# Nanobody variants against a Bacteroidota sigma-70 factor

The target was a sigma-70 family RNA polymerase sigma factor from Bacteroidota, or possibly one domain of it.

Target sequence: MTISKGKADQELDYTSLEDIQLIEQVVKNNDSKLFGILYDRYSNIVYNKCLSFVKSKDEAQDLTHDIFIKLFFQLKKFKGDAKFSTWLYSFTYNFCVNYVQRKYQKKKETFQRLDDLQHHPYEEIDDSEIYKMQAERLQRSLQSLDPNDKMVLLMKYMDGMSHKEIQQSIGVGESAVKMRINRAKQRLLDIYKNID

Starting nanobody, numbered sequentially along the chain: EVQLVESGGGLVQPGGSLRLSCAASGFTSSIEIMGWFRQAPGQEREFVALIFRRTGDTDYSDSARGRFTISRDNAKNTVYLQMNSLKPEDTGVYFCAALARSGGSPPSFVGYWGQGTQVTVSS

Modelled complex:
Amino acid sequence: MTISKGKADQELDYTSLEDIQLIEQVVKNNDSKLFGILYDRYSNIVYNKCLSFVKSKDEAQDLTHDIFIKLFFQLKKFKGDAKFSTWLYSFTYNFCVNYVQRKYQKKKETFQRLDDLQHHPYEEIDDSEIYKMQAERLQRSLQSLDPNDKMVLLMKYMDGMSHKEIQQSIGVGESAVKMRINRAKQRLLDIYKNID
Amino acid sequence: EVQLVESGGGLVQPGGSLRLSCAASGFTSSIEIMGWFRQAPGQEREFVALIFRRTGDTDYSDSARGRFTISRDNAKNTVYLQMNSLKPEDTGVYFCAALARSGGSPPSFVGYWGQGTQVTVSS
């Protein structure tokens, strides 16, 4: 028996802290060991989200790693206005979108190419059009979708984010969020109809 | 096992420029990200800028964006912060920081801080 009484009496279990309490400790002390607890809680979830944006498991692992490194430096930005998970998912999506855009710079286009600069007639896409889609074909269609369009659809339909949460994540007004979601649905439907 | 040494701080008038340097030594191959934080008297340290060692990708705080540029010289294991259009509110101690990969499963990170360099912006 080697455990001293004094050491056992002073041991703290930070793994039981709620996210906001743990983050407060990490930020106050810049404690990278405590930050590892957040990594353990969320790394698998963040990895799976990265897989939506890149094709290889190795690349998704690298993105996950980079996301948590950047998060450590910027954790103080979390204000506690929403659940940390919601905030982290937005952080993750923005990182992935930026990564994909930088990696494919030669093919880069402004994301305003058909919406703000050249008009198409407005057509509201009912959610039933998406619910009708077969899962495998939908997944392949999502892989082909522009990363900004993919992000808003994942935020809205996979993570259940409100329009206000999406506004805060992408920095635009409520009417613009509604327009972008509808455009993303239209573009997904177009891809879905034409994919083999 | 990583040591960070800042230099380049000083006194400058509003609108002026300074270039900070941070030299890393020791087990530098484990470093994943380097960056700068600053601390004004009576305030907590705040993020300023970061750069990824592998890709060179950067990010900035809102107050630094457009005025400050972080860069890296991989051969010298040194990062720089070019600060332009300085304002009195930029006054503070600027700390270099590094986040290094530690071994294990799951992977963990170890943070390192430099000693800080004073930047004072006043007329």

All structures and binding effects described here were computed, and none was measured.

## 1. I33A

In the starting nanobody, I33 of CDR1 lay against target I69 and F73. Shortening it to alanine was predicted to strengthen binding greatly, and I33A became the running best. A33 only grazed those residues, and some packing elsewhere was lost. The gain despite reduced contact suggested that isoleucine had crowded this hydrophobic patch.

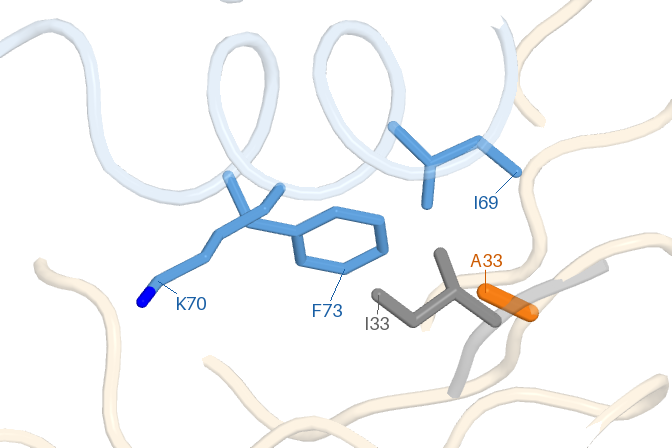
I33A beside target I69, K70 and F73, with the old side chain in gray, the new one in orange and target residues in blue. In every panel, a dashed line is a polar contact in that particular model; the text counts only contacts that most of the models share.

## 2. R54Y+T55P

This mutant changed two CDR2 residues: R54, which touched target D62 and formed a salt bridge with D66, and T55, which skimmed D66. It ranked far worse than the running best and was discarded. No reliable pose emerged, so contacts could not explain the result. Losing the charge pair, distorting the loop with proline, or both may have been responsible.

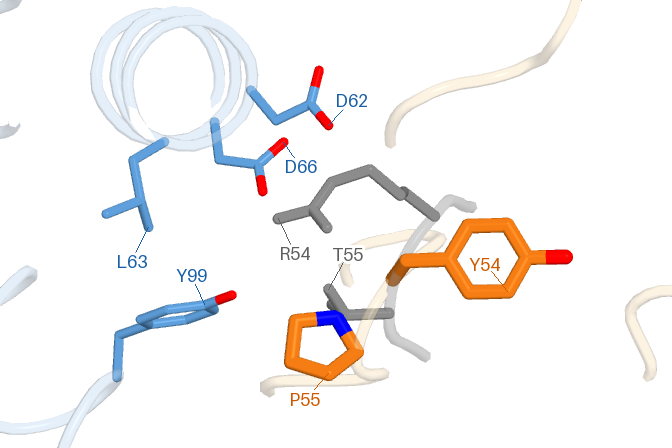
R54Y+T55P with target D62, L63, D66 and Y99.

## 3. P107G

CDR3 residue P107, which had no stable target contact in the running best, was changed to glycine. The modelled interface improved, and P107G was carried forward. G107 brushed target G36 and Y39, and binder A33 settled against target F73, although binder R101 and F109 lost some packing. With so little direct contact, glycine probably helped by freeing the loop backbone.

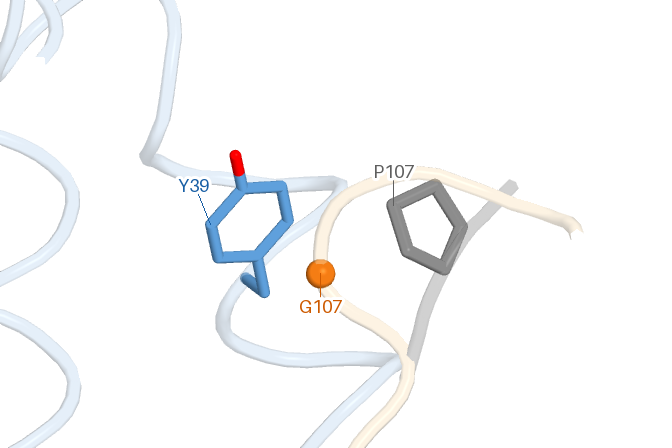
P107G near target Y39, with the previous binder superimposed on the new pose.

## 4. E32N

E32 in CDR1 hydrogen-bonded to target H65 and rested against both H65 and I69. With asparagine in its place, predicted binding was weaker, so E32 stayed. N32 kept the packing but not the hydrogen bond, and binder A33 drew away from target F73. The shorter, neutral side chain may have been a poorer partner for the histidine.

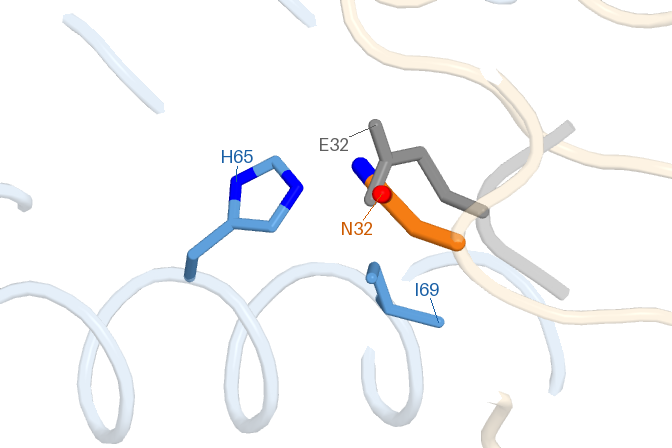
E32N beside target H65 and I69.

## 5. A33G+A97V

Both alanines faced target F73: A33 in CDR1 lay against it, while A97 in CDR3 scarcely reached it. The double mutant was predicted to bind more tightly and became the running best. V97 now engaged F73, whereas G33 only grazed target I69. Binder L50 and F109 gained contact with target I69 and F68, respectively, while binder E32 lost its hydrogen bond. Moving bulk from position 33 to 97 may have fitted the aromatic ring better, but neither mutation was tested alone.

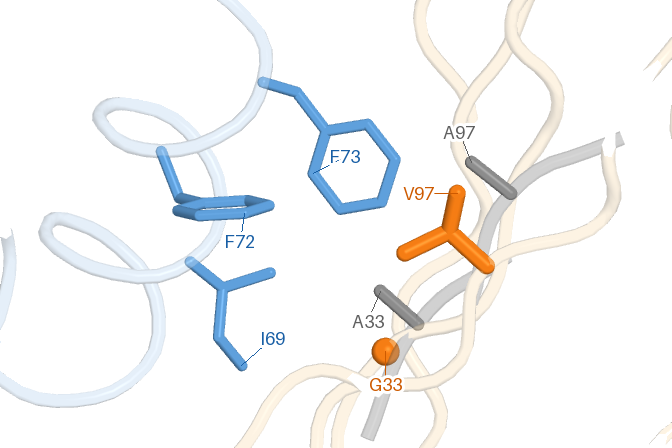
A33G+A97V around target I69, F72 and F73.

## 6. F52L

F52 in CDR2 spanned target D66, I69, K70 and F95. Leucine left predicted binding essentially unchanged and was not adopted. L52 kept these contacts except K70, against which binder D59 now packed. A smaller hydrophobic side chain therefore seemed adequate here.

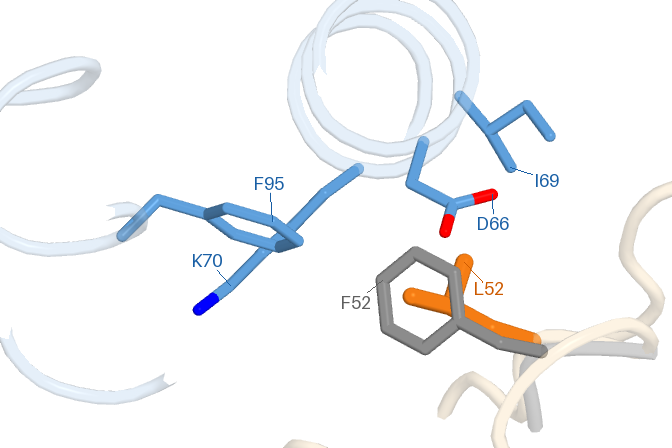
F52L among target D66, I69, K70 and F95.

## 7. R101Y

CDR3 residue R101, which leaned on target H65, was replaced by tyrosine. The mutant ranked about level with the running best, and R101 remained. Y101 touched target Y39, H65 and I69 and hydrogen-bonded to the H65 backbone. Losses elsewhere, including the contact of binder F109 with H65, may have offset these additions, or the position may simply have mattered little.

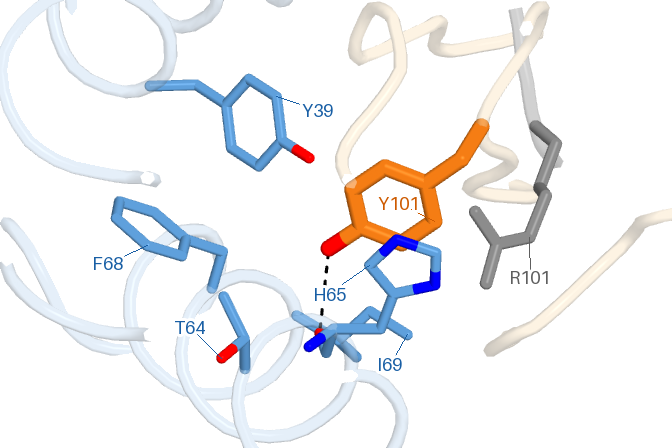
R101Y with target Y39, T64, H65, F68 and I69.

## 8. R54T+P106F

In CDR2, R54 contacted the acidic target residues D62 and D66; in CDR3, P106 lightly touched target Y39. Changing them to threonine and phenylalanine was predicted to weaken binding, and neither mutation was kept. F106 reached target Y47 and made a backbone hydrogen bond to Y39, but T54 could not replace the salt bridge to D66. That loss was a plausible cause, consistent with mutant 2, although R54 was never changed alone.

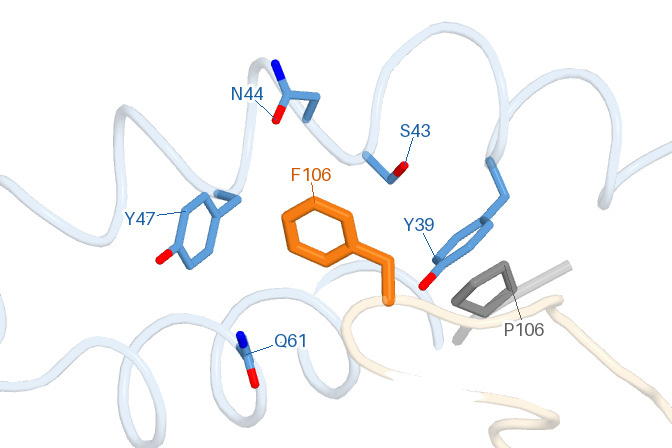
P106F near target Y39, S43, N44, Y47 and Q61.

## 9. D59F

D59 in CDR2 formed a salt bridge with target K70 and a hydrogen bond with Q74. When it became phenylalanine, the modelled interface deteriorated, and the running best stood. F59 lay against target K70 and F95, but this nonpolar contact apparently did not repay the loss of the carboxylate's polar interactions.

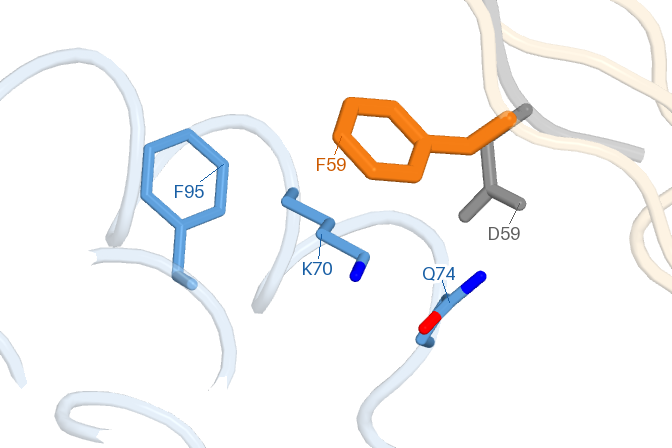
D59F beside target K70, Q74 and F95.

## 10. R101L

Binder R101, still resting on target H65, was next changed to leucine. Predicted binding was much the same, and the mutation was set aside. Like tyrosine, L101 reached target Y39, H65 and I69, while binder F109 lost contact with target H65 and F68. Broader contact from this position again brought no evident benefit.

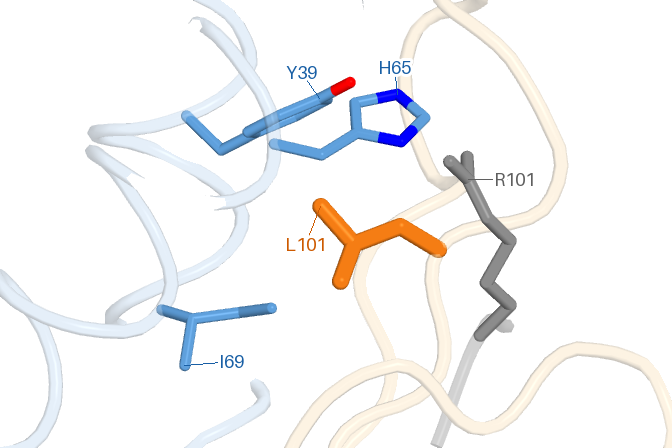
R101L with target Y39, H65 and I69.

## 11. L50W+G107Y

L50 in CDR2 sat against target I69, K70 and F73, while G107 in CDR3 skimmed Y39 and H65. With aromatic residues at both positions, the nanobody was predicted to bind much more weakly, and the pair was dropped. W50 retained I69 and F73 but lost K70; Y107 met Y39 through packing and a backbone hydrogen bond. These contacts hardly explained so large a decline. Crowding by tryptophan or loss of glycine's flexibility could have contributed.

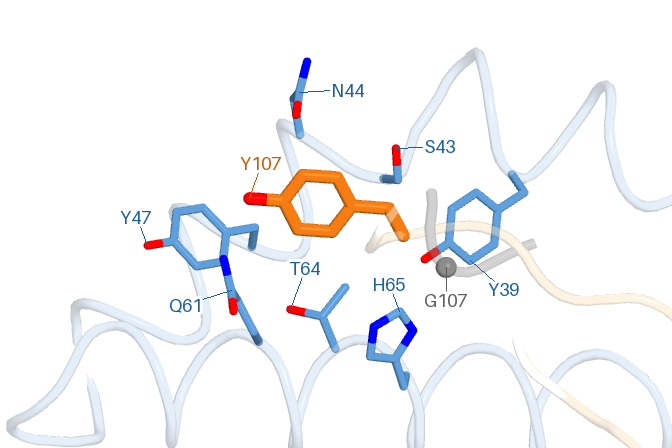
G107Y with nearby target residues including Y39, Y47 and H65.

## 12. G35E

G35, at the end of CDR1, made only marginal contact with target F73. The glutamate mutant ranked far worse than the running best and was rejected. E35 pressed against F73, while binder framework residues F37 and F47 lost their hold on that ring. The mutation probably forced both bulk and a poorly solvated charge into a hydrophobic pocket.

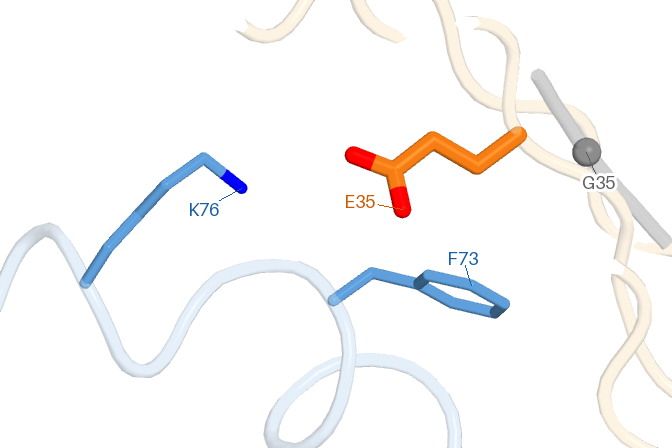
G35E beside target F73 and K76.

## 13. L50F+V97L

This mutant enlarged two binder residues bordering target F73: V97 and L50, the latter also touching target I69 and K70. Predicted binding was much weaker, so neither mutation was retained. F50 kept I69 and F73 but lost K70, as tryptophan had, and L97 contacted target F72 as well as F73. The pocket may have been overfilled, though the two effects could not be separated.

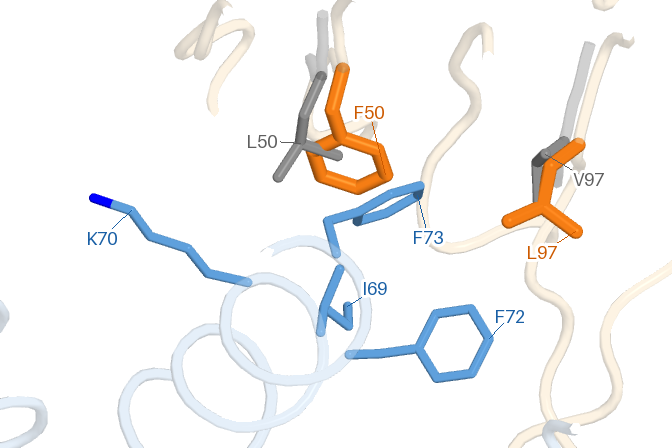
L50F+V97L around target I69, K70, F72 and F73.

## 14. R101S

Serine replaced binder R101, removing the long side chain that lay on target H65. The ranking scarcely moved, and the running best was kept. S101 had no persistent target contact. Together with the tyrosine and leucine mutants, this suggested that position 101 contributed little to predicted binding.

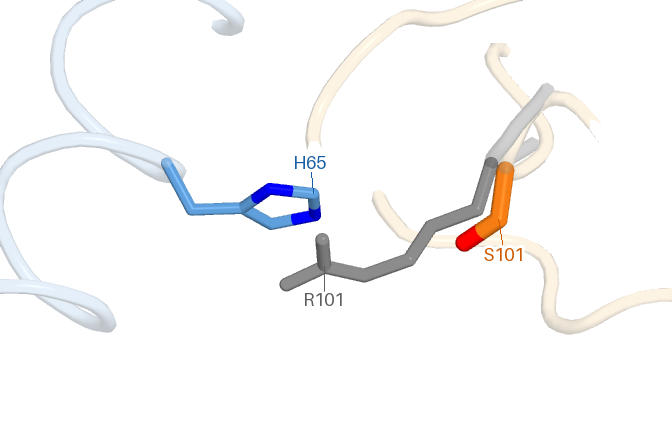
R101S near target H65.

## 15. G35D

Binder G35, just within reach of target F73, was changed to aspartate. This was predicted to weaken binding sharply, and glycine was retained. D35 contacted F73, while binder L50 and F109 both lost their packing against target I69. As with glutamate, an acidic group seemed ill suited to this nonpolar site, although neither mutant distinguished charge from size.

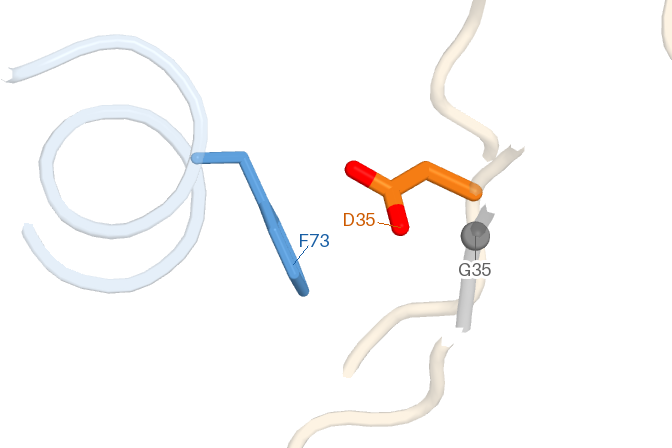
G35D beside target F73.

## The best design and what the predictions favored

Mutant 5 was the best design overall. It carried I33G+A97V+P107G relative to the starting nanobody, ranked far better than that design and had a confidently predicted interface.

Final sequence: EVQLVESGGGLVQPGGSLRLSCAASGFTSSIEGMGWFRQAPGQEREFVALIFRRTGDTDYSDSARGRFTISRDNAKNTVYLQMNSLKPEDTGVYFCVALARSGGSPGSFVGYWGQGTQVTVSS

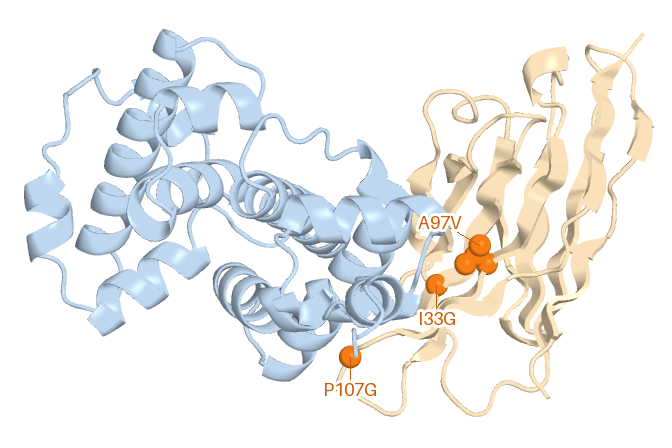
The final complex, with the target in pale blue, the binder in pale orange and side chains that differ from the start as orange spheres.

The predictions favored a closely fitted hydrophobic surface around target I69 and F73. Binder F37, F47, L50, V97 and L99 surrounded F73, while L50, F52, L99 and F109 covered I69. The preferred arrangement combined very small residues at position 33 and glycine at 35 with medium-sized aliphatic residues at 50 and 97. Glycine also outranked proline at 107, while position 52 accepted leucine and 101 tolerated every replacement tried.

Around this core, the models favored complementary charges: binder R54 with target D66, and binder D59 with target K70, supported by a hydrogen bond to Q74. Binder E44 and D57 paired with target K76 and R102, respectively, but were not varied. At binder position 32, glutamate was preferred to asparagine beside target H65. The predictions argued against acidic residues at 35, combinations that put an aromatic residue at 50, and giving up the salt bridges at 54 or 59 in exchange for more packing.